A surface built from greasy helix side chains and an exposed strand edge poses a double problem for a binder: it must cover nonpolar groups while finding hydrogen-bond partners for the backbone it takes out of water. Here a nanobody faces such a site on a SAF domain-containing protein from unclassified Candidatus Rokubacteria. Every structure and outcome below is computed, with nothing measured in a lab.

Target sequence: MAAVLHLLKGADVSLPLTVIAQEVRAGDDVTVALLPGAPTPAALPAGVLVRRVGADLSCGQLLDLVFAADRVVTW

Starting nanobody: EVQLVESGGGLVQAGGSLRLFCAASGFPPGAFLDSWLRQAPGKRREWVALIFPDGTTVYADSVKDRFTISRDNAKNTVSLQMNSLKPEDTAIYFCARKEVYVGYETGPTQGYWGQGTQVTVSS

Computed backbone of the complex, before any changes:
């Protein structure tokens, strides 16, 4: 089990959604942070924590997540 | 040898400006999330600003509109321009760098920290 943070701009989510679904099925702890201006993805798997930078996450909270995560992925 | 080295700190009067630099050396090619953080005497460390691989920036509310983070990939430097400085900005400032993946990769992403540079703002 790994803590994985995905940073989404939201333009094309087909591959991010596939990868996130695989991670959830593998039992990973998945968080998605939506970058400023990113649209909300339509179909995230159950159990994924979604936070919007600038609304749900402060700069400090985002950086805490980034440095605490085992793996950080940007799209 | 991977290294982050901060510079540009010093003593400045309230209302003044200062520019900090973070020199990144020894890093392999890759995508990084870079940030500045600070720690005042007797206080917890506080995140100040970050810059994403694509250039997107996010700031703490306490420094928004006064501080600007930037990155020069050709010079391997990250900078923090600090304007309208206040005594409460007095702290040791650290740069930090986190590896990130662009697209899917496996394995952990590493974080790196510098040793810090002192900024003192007199009233």

Residues are numbered sequentially along each chain, not by an antibody scheme. At the start, the nanobody's framework and its CDR1 and CDR2 loops cover the target helix from Cys59 to Phe67, while CDR3 runs along the target strand from Arg71 to Thr74. Each variant is made from the running best and compared with it.

What happens when Tyr104Met replaces a CDR3 ring with a flexible chain? Predicted binding stays about the same. The tyrosine rests against target Val19, and methionine reaches both Val19 and Leu15. Either side chain seems to suit this nonpolar patch, and the wider reach brings no clear benefit. The starting design remains the running best.

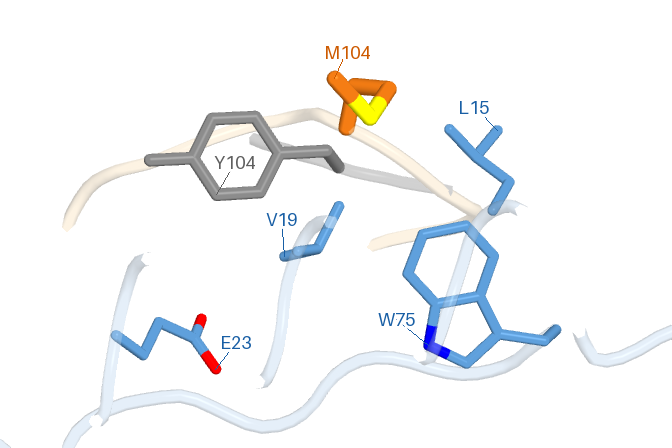
Tyr104Met, with the old side chain in gray, the new one in orange, and target Leu15, Val19, Glu23 and Trp75 in blue. Throughout, dashed lines are the polar contacts of just the one model drawn; the text counts only contacts that most of the models share.

How does Gly111Val, further along CDR3, fare? It is expected to hurt, and is dropped. Glycine only grazes target Phe67, whereas valine presses against it. Meanwhile binder Ser35 loses target Leu63, and binder Trp47 gains target Cys59 but loses Gly60 and its hydrogen bond to Asp64. The added bulk probably shifts how the nanobody sits on the helix.

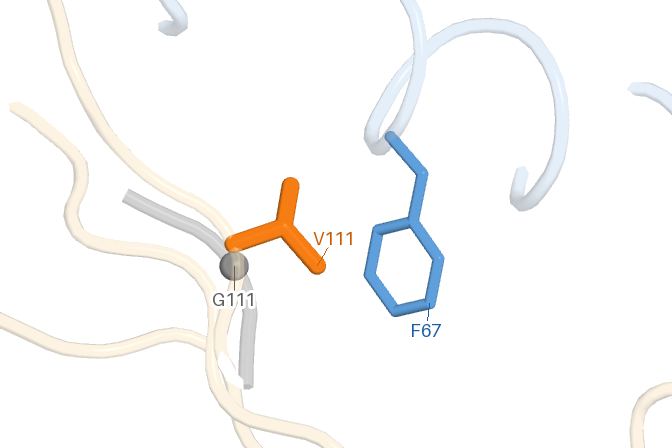
Gly111Val beside target Phe67.

What do the CDR3 swaps Tyr101Thr and Tyr104Trp do together? They make little predicted difference, and neither is kept. Threonine gives up the ring's contacts with target Arg71 and Val73, but preserves the backbone bonds to Val72 and Thr74 and adds a hydrogen bond to the Val72 backbone. Tryptophan spreads over target Leu15, Thr18 and Val19, and binder Asp54 meets target Lys9. The swaps may offset each other, or each may matter little.

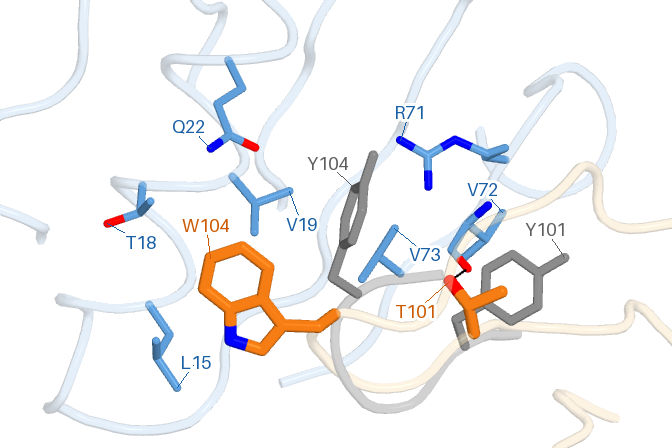
Tyr101Thr and Tyr104Trp among target Leu15, Thr18, Val19, Gln22, Arg71, Val72 and Val73.

What follows from Lys98Pro, near the base of CDR3? This variant is predicted to bind more weakly, so lysine stays. Lysine hydrogen-bonds to the backbone of target Val66 and Ala69 and lies against Val66, Phe67 and Val72. With proline, the nanobody cannot be placed reliably on the target. A likely reason is that a positive amine suits the carbonyls at a helix end, while proline lacks that group and restricts the loop's backbone.

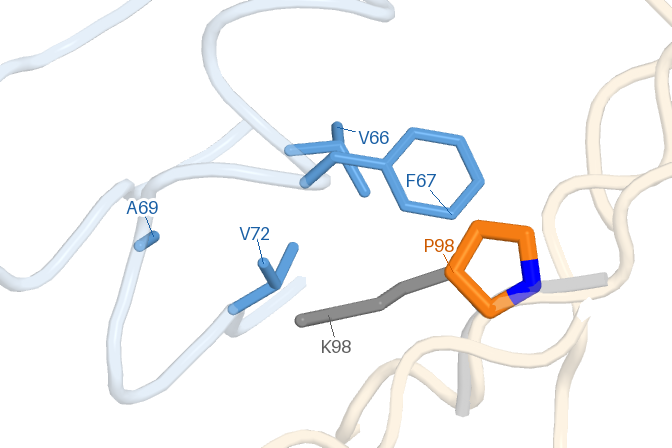
Lys98Pro with target Val66, Phe67, Ala69 and Val72.

What if Phe52Tyr in CDR2 is combined with Gly107His in CDR3? The pair is predicted to impair binding and is set aside. Binder Phe52 sits against target Leu7 and Leu35, and binder Gly107 just brushes target Arg71. The variant's placement is too uncertain to read new contacts from. A hydroxyl among leucines could be costly, as could a side chain where the loop has glycine, but neither swap can be blamed alone.

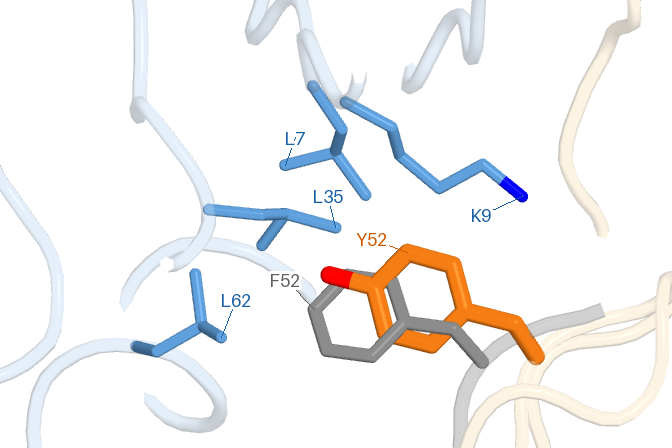
Phe52Tyr near target Leu7, Lys9, Leu35 and Leu62.

What comes of removing a CDR3 side chain with Glu105Gly? The result is a predicted gain, and this variant becomes the running best. Glutamate hardly engages target Arg71 despite their opposite charges, whereas glycine hydrogen-bonds to it through the backbone. Binder Phe52 also picks up target Thr74. Glycine's flexibility may let the loop turn its backbone toward the arginine.

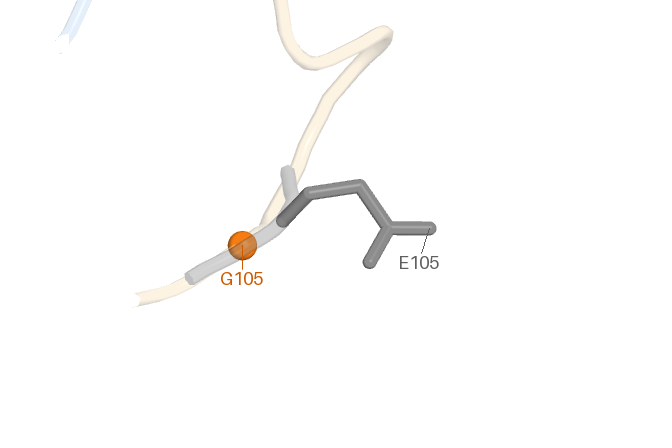
Glu105Gly, with no target residue close enough to be drawn.

Does adding a methyl group to CDR3 with Gly103Ala matter? The prediction is essentially unchanged, and glycine is retained. Both residues form a backbone hydrogen bond with target Thr74, and alanine also contacts target Trp75. There appears to be room for a methyl group, though little reward for it.

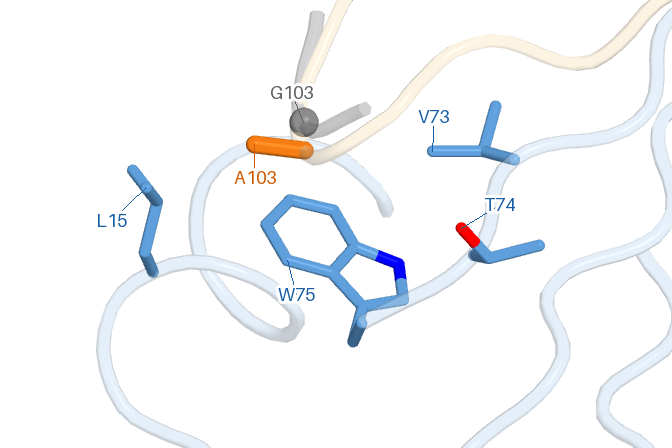
Gly103Ala with target Leu15, Val73, Thr74 and Trp75.

How does the same loop respond to Tyr104Pro? The variant is predicted to bind more tightly, so Pro104 joins Gly105 in the running best. Where tyrosine meets only target Val19, proline nestles among Leu15, Val19 and Trp75. Methionine also reaches Leu15 without benefit, so that contact alone is an unlikely explanation. Proline's compact ring may fit the whole nonpolar patch better, or its stiffness may steady the turn.

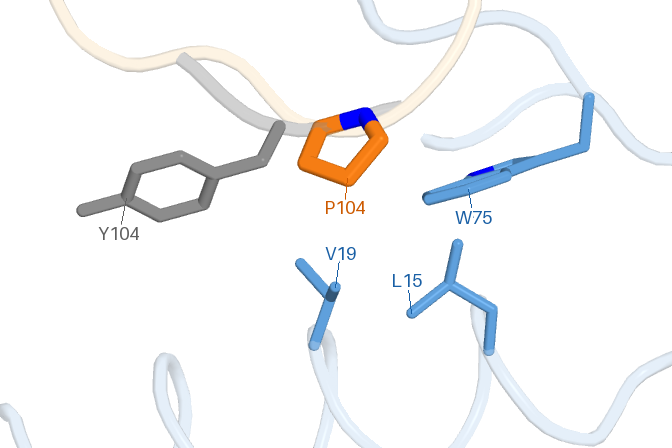
Tyr104Pro with target Leu15, Val19 and Trp75.

What does Tyr101Leu do where CDR3 lies along the strand? It brings a predicted loss and is not carried forward. Leucine keeps the contacts with target Arg71 and Val73 and the backbone pairing with Val72 and Thr74. However, a further hydrogen bond from its backbone to Thr74 disappears, as does the bond from binder Gly105 to target Arg71. Since the threonine variant keeps that Thr74 bond and holds level, backbone geometry may matter more here than nonpolar contact.

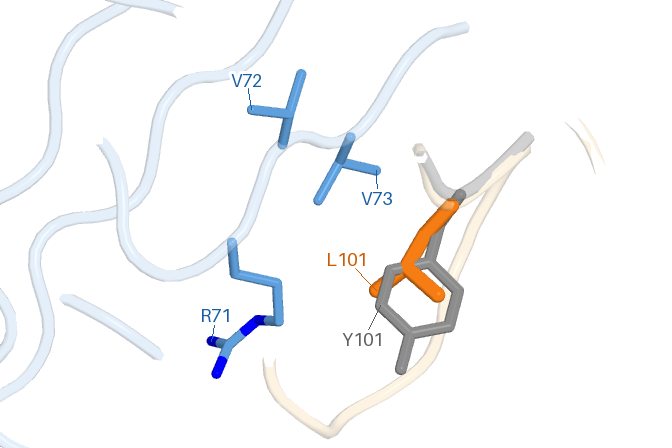
Tyr101Leu along target Arg71, Val72 and Val73.

What is the effect of Asp54Gln in CDR2 together with Val100Trp in CDR3? The predicted loss is large, and both swaps are discarded. Aspartate forms a salt bridge with target Lys9, while neutral glutamine only skims Lys9 and Thr74. Tryptophan keeps valine's contacts with target Val72 and Thr74 and extends to Leu7 and Val66. Other contacts appear too, but binder Lys98 loses target Val72, and binder Tyr101 loses a backbone bond to target Thr74. The missing charge, crowding by the big ring, or both could be responsible.

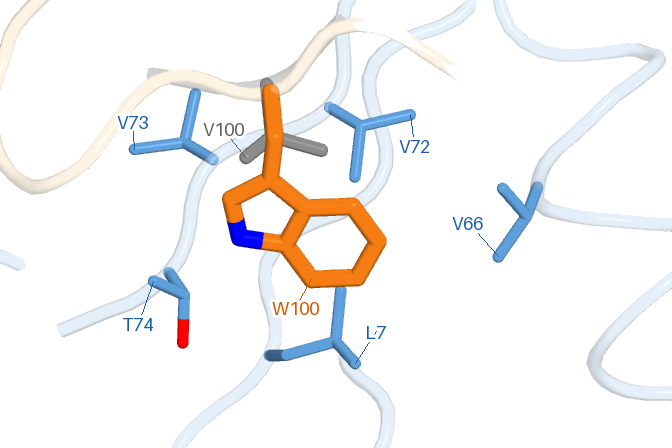
Val100Trp among target Leu7, Val66, Val72, Val73 and Thr74.

How does a longer CDR1 side chain, Ser35Met, suit the helix? This swap is predicted to impair binding, so serine stays. Serine touches target Leu63, while methionine reaches Val66 and Phe67 instead. Binder Leu37 takes up target Leu63 and binder Thr56 meets target Lys9, but binder Trp47 trades target Gly60, Leu63 and the Asp64 hydrogen bond for Cys59. Methionine matches the helix's greasy character, yet its length seems to unseat the tryptophan.

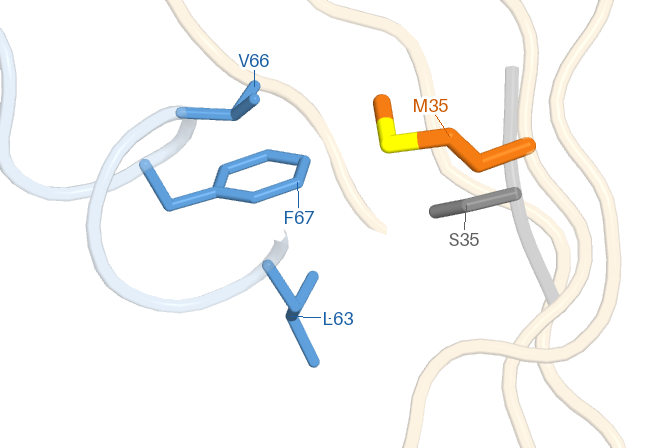
Ser35Met beside target Leu63, Val66 and Phe67.

What happens when Tyr101Phe removes a hydroxyl from CDR3? Binding is expected to hold about level, and the running best keeps tyrosine. Phenylalanine reproduces the contacts with target Arg71 and Val73 and all the backbone bonds to Val72 and Thr74. The hydroxyl therefore looks dispensable.

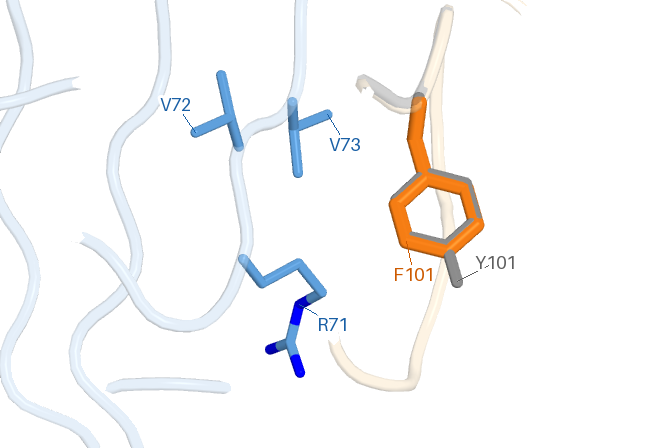
Tyr101Phe along target Arg71, Val72 and Val73.

Where does Gly111Ile, late in CDR3, leave the design? It is predicted to bind more weakly, and the swap is dropped. Isoleucine turns glycine's faint touch on target Phe67 into full contact, but binder Lys98 loses that same residue and binder Leu50 loses target Leu62. As with valine, a branched side chain here seems to win its contact at the expense of others along the helix.

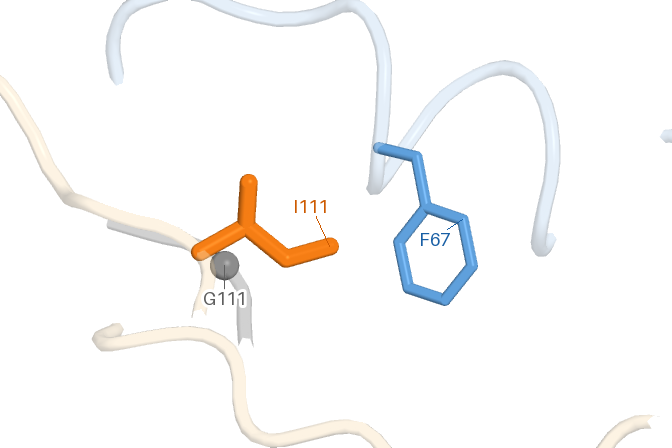
Gly111Ile beside target Phe67.

What does Arg97Phe, exchanging a charge for a ring at the base of CDR3, change? It has no clear predicted effect, so arginine remains. Both residues make only glancing contact with target Phe67, which suggests that this side chain lies largely outside the interface.

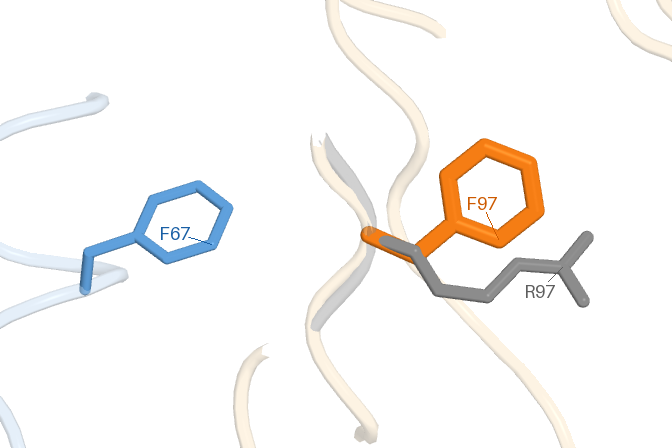
Arg97Phe near target Phe67.

How do Phe52Leu in CDR2 and Glu99Asp in CDR3 fare together? They are predicted to improve binding greatly, and both enter the running best. Leucine lies against target Leu7 and Leu35, as phenylalanine does, and aspartate, like glutamate, scarcely reaches target Val72. Elsewhere, the backbone of binder Thr106 gains a hydrogen bond to target Arg71. The smaller side chains may let the loops settle more closely, but the contacts do not explain so large a gain, and neither swap can take the credit alone.

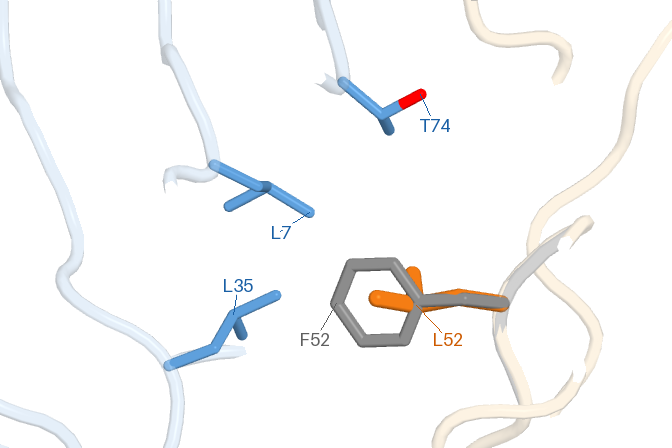
Phe52Leu with target Leu7, Leu35 and Thr74.

What happens when Gly103Asp puts a charge into CDR3? The swap is expected to hurt and is left out. Glycine's backbone bond with target Thr74 vanishes, and aspartate makes only marginal contact with target Val73. Binder Tyr101 also loses a backbone bond to Thr74 of the target. Since alanine is tolerated, the trouble is probably aspartate's greater size or its charge in largely nonpolar surroundings.

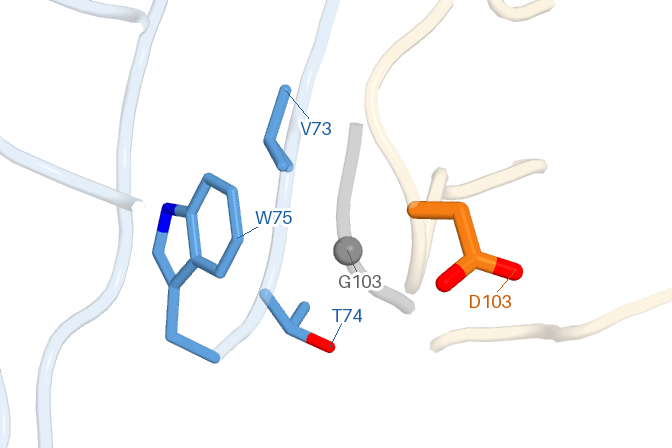
Gly103Asp with target Val73, Thr74 and Trp75.

The best design of the series carries Phe52Leu, Glu99Asp, Tyr104Pro and Glu105Gly, and is predicted to bind far more tightly than the start, with a confidently modelled interface.

Its sequence: EVQLVESGGGLVQAGGSLRLFCAASGFPPGAFLDSWLRQAPGKRREWVALILPDGTTVYADSVKDRFTISRDNAKNTVSLQMNSLKPEDTAIYFCARKDVYVGPGTGPTQGYWGQGTQVTVSS

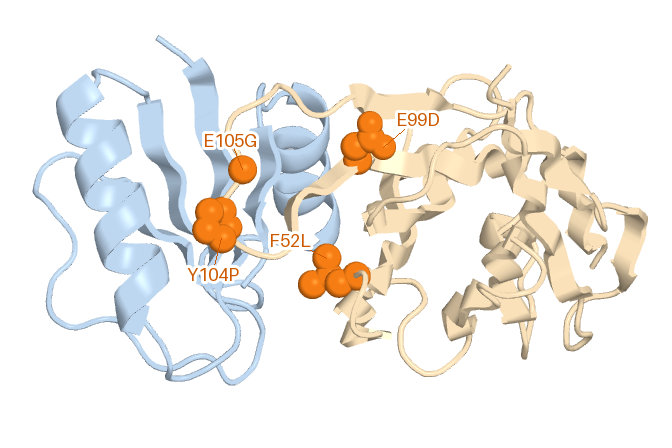
The whole final complex, with the target in pale blue, the binder in pale orange and the side chains that differ from the start as orange spheres.

Along the target strand, the predictions favor a binder that preserves backbone hydrogen bonds. Binder residues 101, 103 and 109 pair with the target stretch from Asp70 to Thr74, while the backbones of binder Gly105 and Thr106 engage target Arg71. Within this loop, the favored choices are tyrosine or phenylalanine over leucine at 101, glycine or alanine over aspartate at 103, glycine at 105, and proline at 104 against target Leu15, Val19 and Trp75.

At the helix, the predictions favor keeping the binder's aromatic Trp47 and Trp113 against target Phe67, its Lys98 bonded to the target backbone, and small residues at its positions 35 and 111. They also favor binder Leu52 together with Asp99, and retaining both the compact Val100 and the acidic Asp54, which pairs with target Lys9. They argue against proline at binder position 98, tyrosine at 52 combined with histidine at 107, and added bulk that gains a local contact while disturbing the helix packing or the strand's hydrogen bonds.